Fitting a minibinder to a DUF3606 domain-containing protein

How does a small protein grip a surface where aromatic rings lie among charged side chains? Covering the rings can release water, but covering a charge without giving it a partner carries a cost. That is the problem posed by a largely helical site on a DUF3606 domain-containing protein from Comamonadaceae.

The target sequence is: MIHPQDSERSSRKERIDLSHDYAVCAWARHFNVSEKKVKEAVAAVGDDADRVREHLQKASPRSERPSSH

Our 94-residue starting binder is: SNAPPGAPLSRRQIRALMRLSRRMIRELRRRPGESPRRVLRRVYRRELRRTRDRRVAREMKELFKLVVEDPTADRIIETLEDVHDKLAKAEAAQ

Every structure here, and every verdict on whether an edit strengthens, weakens or preserves binding, comes from computation rather than measurement.

At the start, the binder's third helix lies against target Ala26, Trp27 and His30, while its fourth covers Tyr22 and Cys25 and forms salt bridges to Arg29 and Glu35. We compare each design with the best so far, which we call the parent.

Introducing E62L is predicted to raise binding to the target greatly. Binder Glu62, on the third helix, has no steady partner, whereas leucine rests against target Trp27. A close approach between the negative charges of binder Glu59 and target Asp17 also disappears, as does a hydrogen bond from binder Glu69 to target His30. The likely gain is that the indole ring now meets a hydrocarbon, with no carboxylate to strip of water. This design becomes the parent.

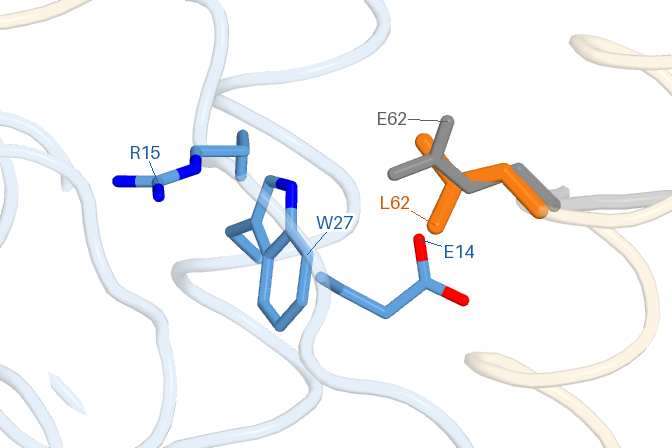
E62L is shown with the old side chain in gray, the new one in orange, and target Glu14, Arg15 and Trp27 in blue. Dashes in these pictures mark polar contacts in a single prediction; the text follows the consensus of the predictions, so the two can differ.

Carrying N2R+T79E, the binder forms a modelled interaction far weaker than the parent's. In the parent, loop residue Asn2 grazes target Gly46 and Asp47, and Thr79 on the fourth helix sits against target Arg29. Glutamate might seem a natural partner for that arginine, yet the variant cannot be placed reliably on the target. This pair alone cannot tell us which edit is responsible.

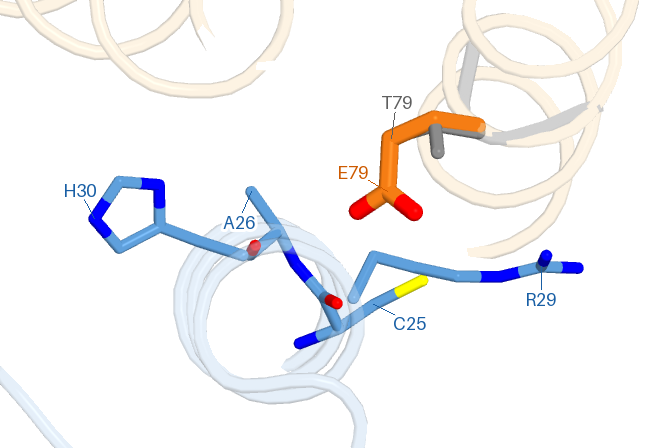
T79E is laid onto the parent's pose, beside target Cys25, Ala26, Arg29 and His30.

The L62Y+L66V variant looks, in the prediction, like a worse binder than the parent. Both edits lie on the third helix. Tyr62 reaches target Glu14 and Asp17, hydrogen bonding to Trp27 and to the backbone of Arg15 and Asp17. Val66 keeps leucine's contacts with target Ala26 and Trp27 but loses His30. The binder shifts, and its Thr79 and Val83 come away from target Arg29 and Ala26 respectively. The new polar contacts apparently do not repay the lost packing.

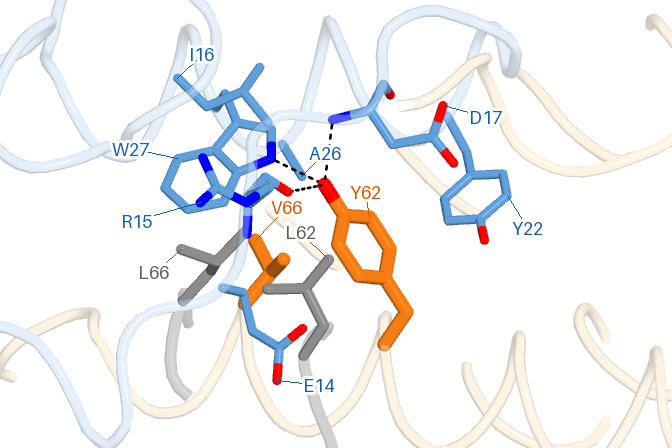
L62Y+L66V appears with target Glu14, Arg15, Asp17, Ala26 and Trp27.

Introducing T79K is expected to lower binding sharply. With binder Thr79 no longer there to meet target Arg29, no dependable binding arrangement emerges. Repulsion between lysine and arginine is tempting as an explanation, but the glutamate-bearing design fares badly too, so a lack of room for long side chains may be the common cause.

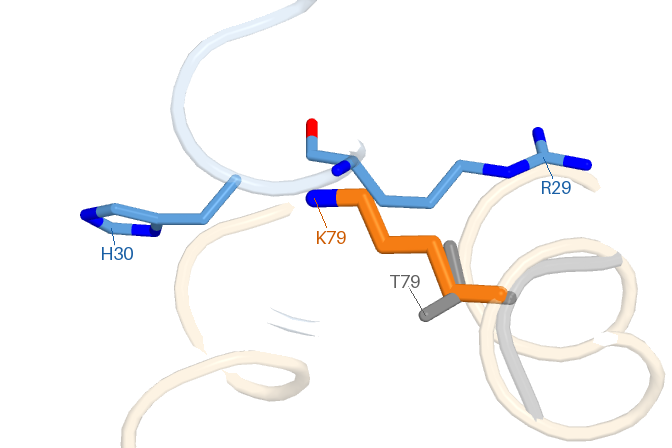
T79K is superimposed on the parent's pose, near target Arg29 and His30.

With V83M, the computed interaction is much weaker than the parent's. Binder Val83, on the fourth helix, nestles against target Tyr22 and Ala26. Methionine keeps both and adds Cys25, but binder Asp82 now sits near the like charge of target Glu35. The longer side chain may crowd a spot that valine already fills, so touching more residues need not mean fitting better.

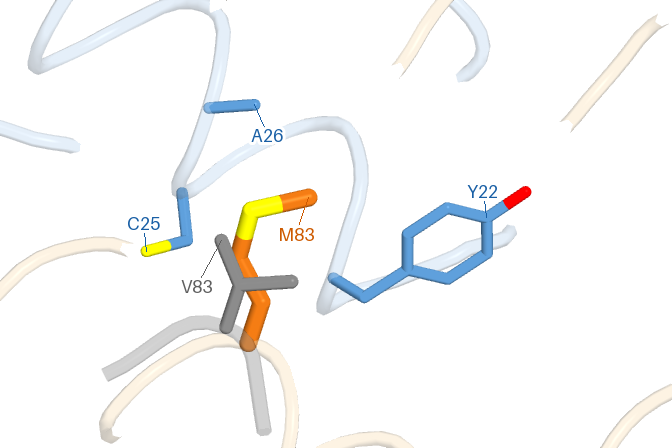
V83M is drawn with target Tyr22, Cys25 and Ala26.

The K65R variant is predicted to bind neither better nor worse than the parent. On the third helix, lysine and arginine each form a salt bridge with target Glu14, so either way of presenting the positive charge seems to serve. The parent keeps its lysine.

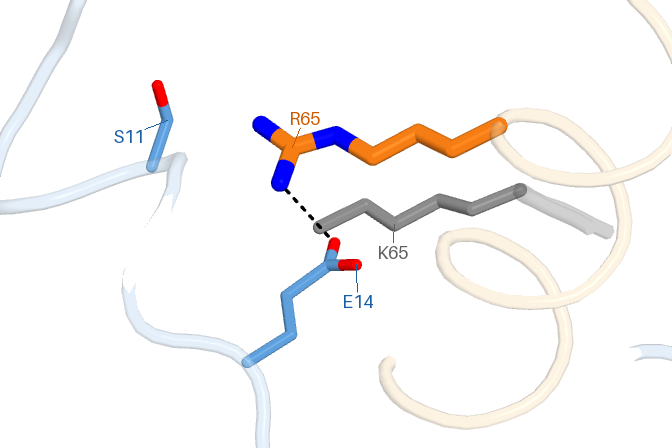
K65R is shown beside target Ser11 and Glu14.

Introducing E78H+L87F lowers predicted binding. On the fourth helix, Glu78 gives up its salt bridge to target Arg29, which histidine only brushes. Phe87 meets target Tyr22 as leucine does, but binder Leu17 loses its hold on that ring. Either the missing charge pair or the altered packing could account for the decline.

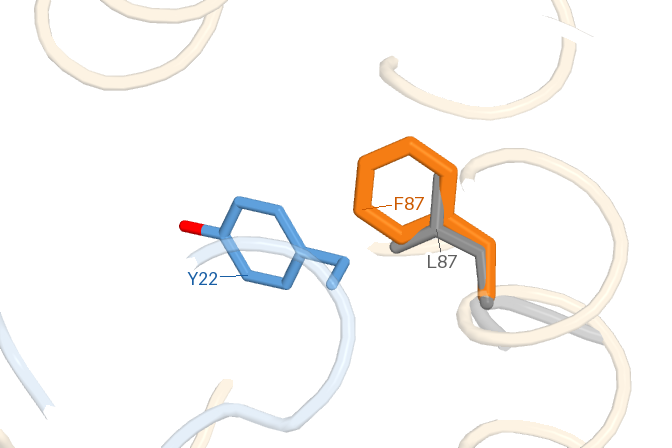
L87F is shown at target Tyr22, with the parent laid onto the new pose.

Carrying H84Y, the binder forms a modelled interaction that about matches the parent's. Neither histidine nor tyrosine at this fourth-helix position makes lasting contact with the target, which probably explains the indifference. The edit is not retained.

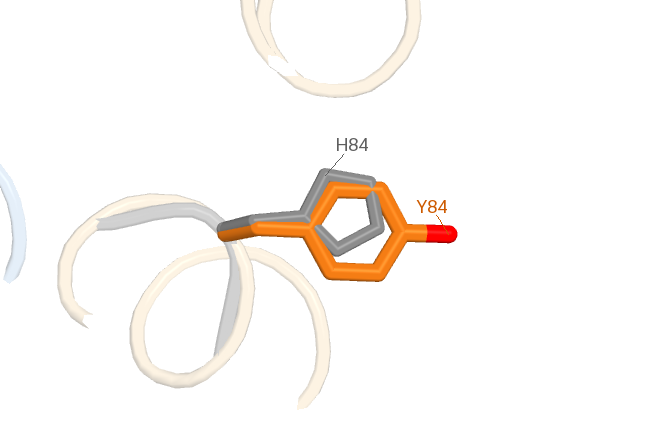
H84Y is shown with the parent laid onto the new pose and no target residue close enough to draw.

The L66K variant looks like a far worse binder in the prediction. The parent's Leu66 lies among target Ala26, Trp27 and His30, and its backbone hydrogen bonds to His30. With lysine, the binder finds no convincing placement. Presumably this largely nonpolar niche cannot compensate a charged amine for the water it would lose.

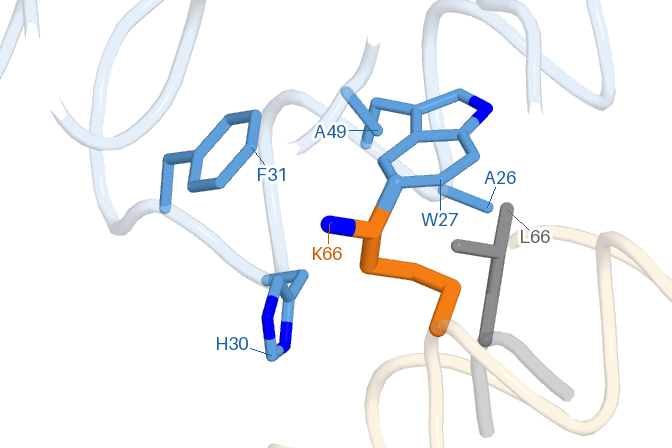
L66K appears among target Ala26, Trp27, His30, Phe31 and Ala49.

Introducing E59H+E69P is predicted to raise binding. On the third helix, His59 preserves glutamate's hydrogen bond to target Tyr22 and adds packing against both His20 and Tyr22. In the following loop, Pro69 touches target His30 as Glu69 does. Binder Leu9 loses contact with Tyr22, and binder Arg55 loses its hydrogen bond to His20. Contact between rings and a stiffer loop could each help, but we cannot divide the credit. Both edits pass into the new parent.

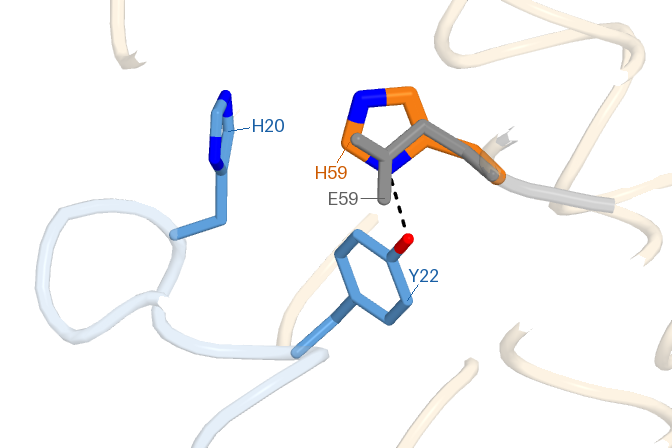
E59H is drawn with target His20 and Tyr22.

With L63M+L66H, the binder's computed interaction is weaker than that of this new parent. On the third helix, Leu63 only skims target Ala26, and methionine has no steady partner. His66 leaves target Trp27 and His30 for Cys25 and Arg29, while staying on Ala26. The binder shifts, gaining contacts through Asn2 but losing the salt bridge from its Glu78 to target Arg29. The contacts point toward the more polar residue at 66, though the edits are not separated.

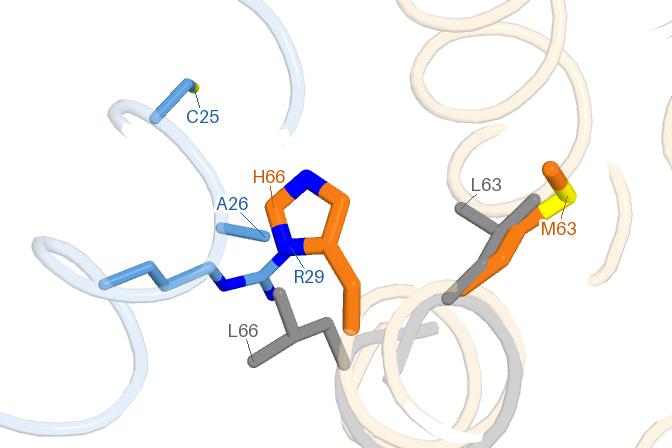
L63M+L66H is shown near target Cys25, Ala26 and Arg29, with the parent laid onto the new pose.

The L62W+K86H variant is expected to be a much poorer binder than the parent. Trp62 extends beyond leucine's contact with target Trp27 to reach Tyr22, Ala23 and Ala26. On the fourth helix, His86 retains lysine's packing against target Asp21, Tyr22 and Cys25, but not its salt bridge to Glu35. The bridge from binder Lys65 to target Glu14 goes too. Bulky rings may be disturbing the fit, and the lost charge pairs may add to the cost.

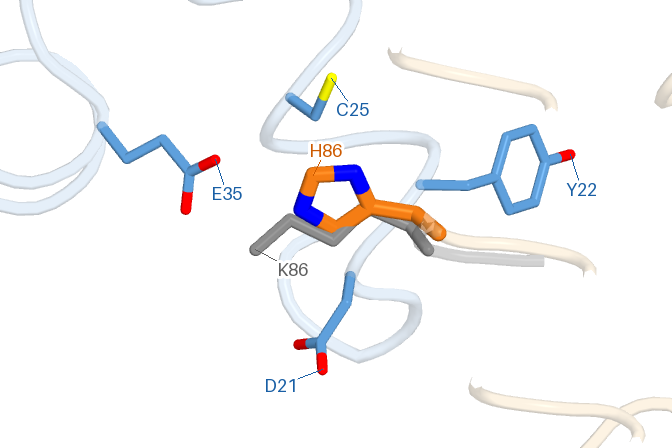
K86H appears with target Asp21, Tyr22, Cys25 and Glu35.

Introducing D70L raises predicted binding. Asp70, in the loop before the fourth helix, has no steady target contact, and leucine only lightly touches target Ile2, Arg29 and His30. Its neighbours gain more: binder Pro69 settles against target Ser7 and Ser10, and the backbone of binder Lys65 hydrogen bonds to Ser10. The benefit may therefore be indirect, through a better-seated loop. This design becomes the parent.

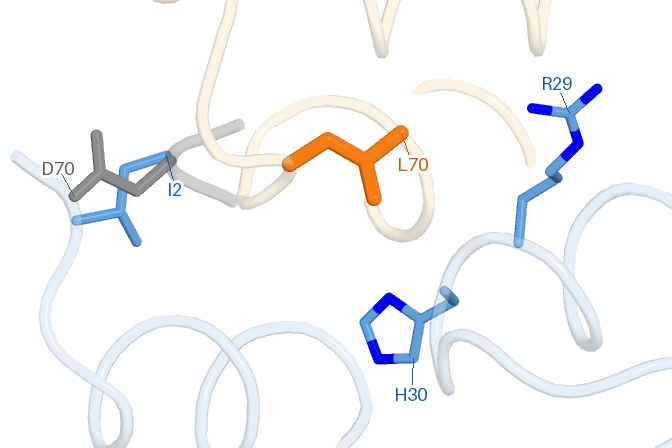
D70L is shown near target Ile2, Arg29 and His30, with the previous parent laid onto the new pose.

Carrying K86A, the binder is modelled to hold the target about as well as the parent does. Alanine still touches target Asp21 and Tyr22 but gives up Cys25 and the salt bridge to Glu35, while binder Lys65 gains contacts with target Ser10 and Glu14. Either that bridge is worth little or the gains offset it. Lys86 stays.

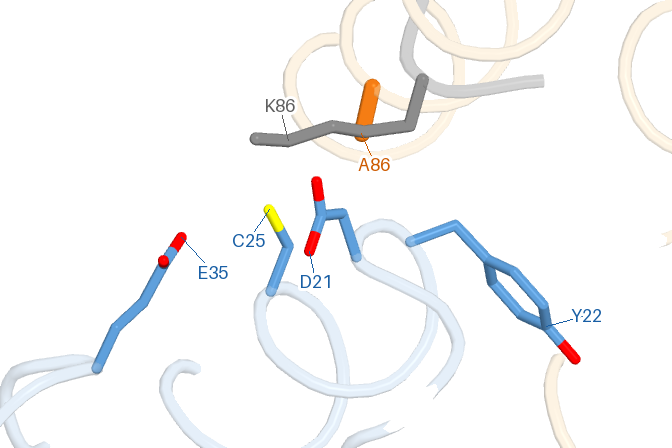
K86A is drawn beside target Asp21, Tyr22, Cys25 and Glu35.

The L66Y+K86Y variant looks, by computation, like a far worse binder than the parent. It replaces both the leucine that fits among target Ala26, Trp27 and His30 and the lysine that pairs with Glu35, and it yields no trustworthy pose. The other substitutions at 66 make that position the likelier culprit, although tolerance of alanine at 86 does not imply room for tyrosine.

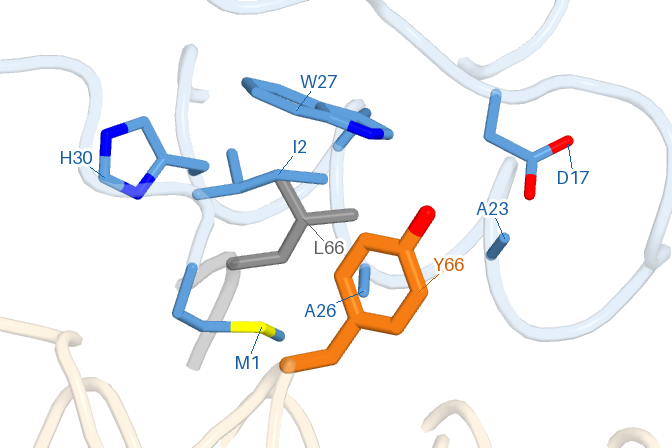
L66Y is shown with target residues including Ala23, Ala26, Trp27 and His30.

Introducing D82W+V83Y is predicted to cut binding steeply. On the fourth helix, Trp82 trades aspartate's salt bridge with target Arg29 for packing against Cys25, Arg29 and Glu35. Tyr83 keeps valine's contact with target Tyr22 but loses Ala26. Tyr22 in turn gains binder Leu9, but loses binder Leu17 and its hydrogen bond with His59. These adjacent large rings probably overfill a closely fitted surface.

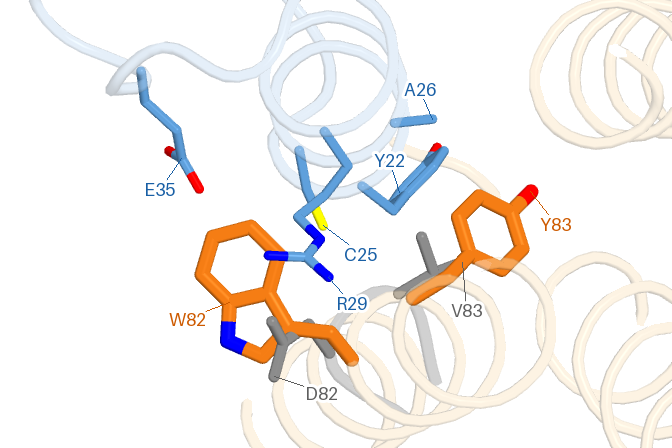
D82W+V83Y appears with target Tyr22, Cys25, Ala26, Arg29 and Glu35.

With G6N, the computed interaction is on a par with the parent's. In the binder's opening loop, glycine and asparagine alike make only glancing contact with target Asp17, Ser19 and His20. The backbone hydrogen bond from binder Lys65 to target Ser10 disappears at no evident cost. The parent is unchanged.

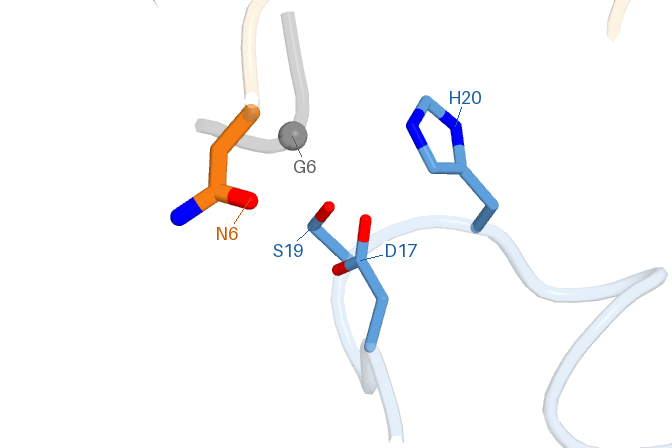
G6N is drawn near target Asp17, Ser19 and His20.

The T79Q variant is predicted to be a far worse binder than the parent. Once again, replacing the threonine that rests on target Arg29 leaves no reliable pose. Glutamine is neutral, so charge alone cannot explain the pattern at this position. What it shares with glutamate and lysine is length, which suggests that threonine's short, branched shape matters.

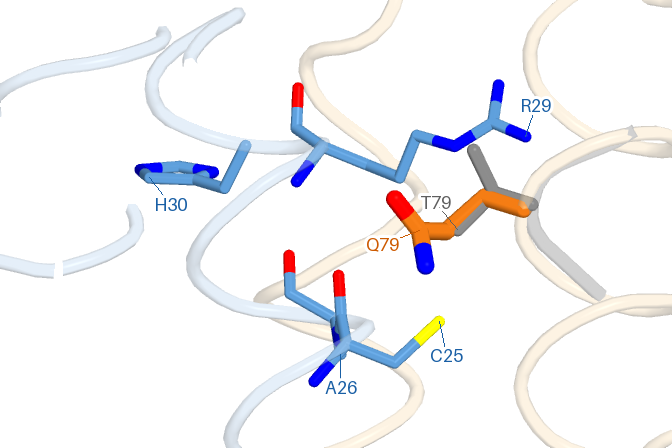
T79Q is laid onto the parent's pose, beside target Cys25, Ala26, Arg29 and His30.

Introducing L9S is expected to leave binding intact. In the opening loop, leucine leans on target His20, whereas serine hydrogen bonds to it. Histidine can accept either kind of partner, and the exchange seems about even. Leu9 is kept.

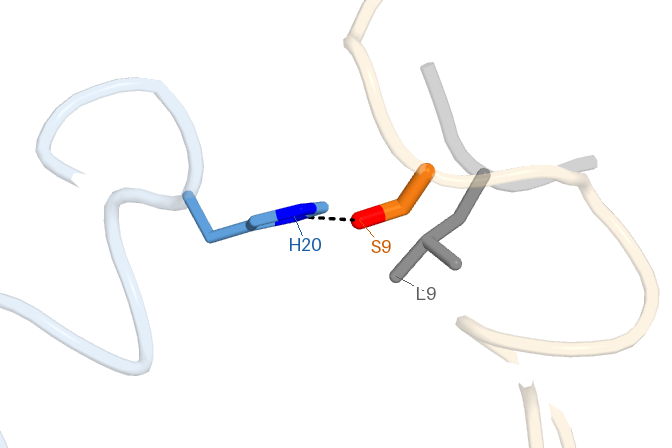
L9S is shown with target His20.

The best design overall carries E59H+E62L+E69P+D70L and is predicted to bind far better than the start, with a confidently modelled interface.

Its sequence is: SNAPPGAPLSRRQIRALMRLSRRMIRELRRRPGESPRRVLRRVYRRELRRTRDRRVARHMKLLFKLVVPLPTADRIIETLEDVHDKLAKAEAAQ

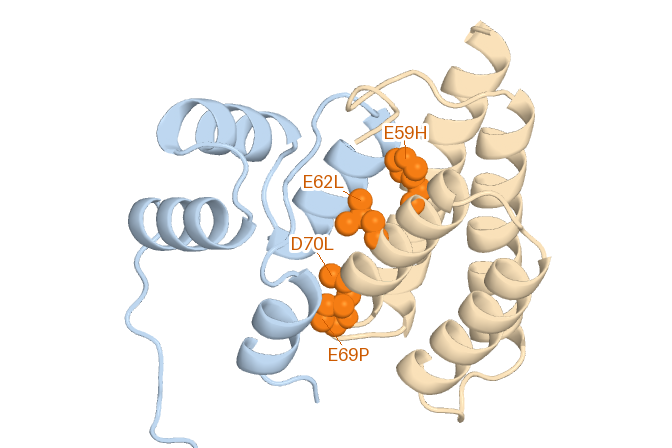
The whole final complex shows the target in pale blue and the binder in pale orange, with side chains that differ from the start as orange spheres.

So what does this target want from a binder? The predictions favor moderately sized nonpolar side chains at the centre: binder Leu62 against target Trp27, Leu66 among Ala26, Trp27 and His30, and Val83 against Tyr22 and Ala26. At target Arg29, they favor a compact Thr79, with the acidic Glu78 and Asp82 close by. Binder Leu17 and Leu87 help cover target Tyr22, and either lysine or arginine at 65 pairs with target Glu14. Binder His59 and Pro69 are favored as a pair, and leucine is preferred to aspartate at 70.

Binder positions 6, 9 and 84 tolerate the edits tried, and 86 accepts alanine. The predictions argue against glutamate at 62, lysine at 66 and longer side chains at 79 or 83. Less directly, because those edits come in pairs, they discourage large rings at 62, 66, 82 or 86 and the removal of the acids facing target Arg29. Across this site, they favor a close fit over added bulk.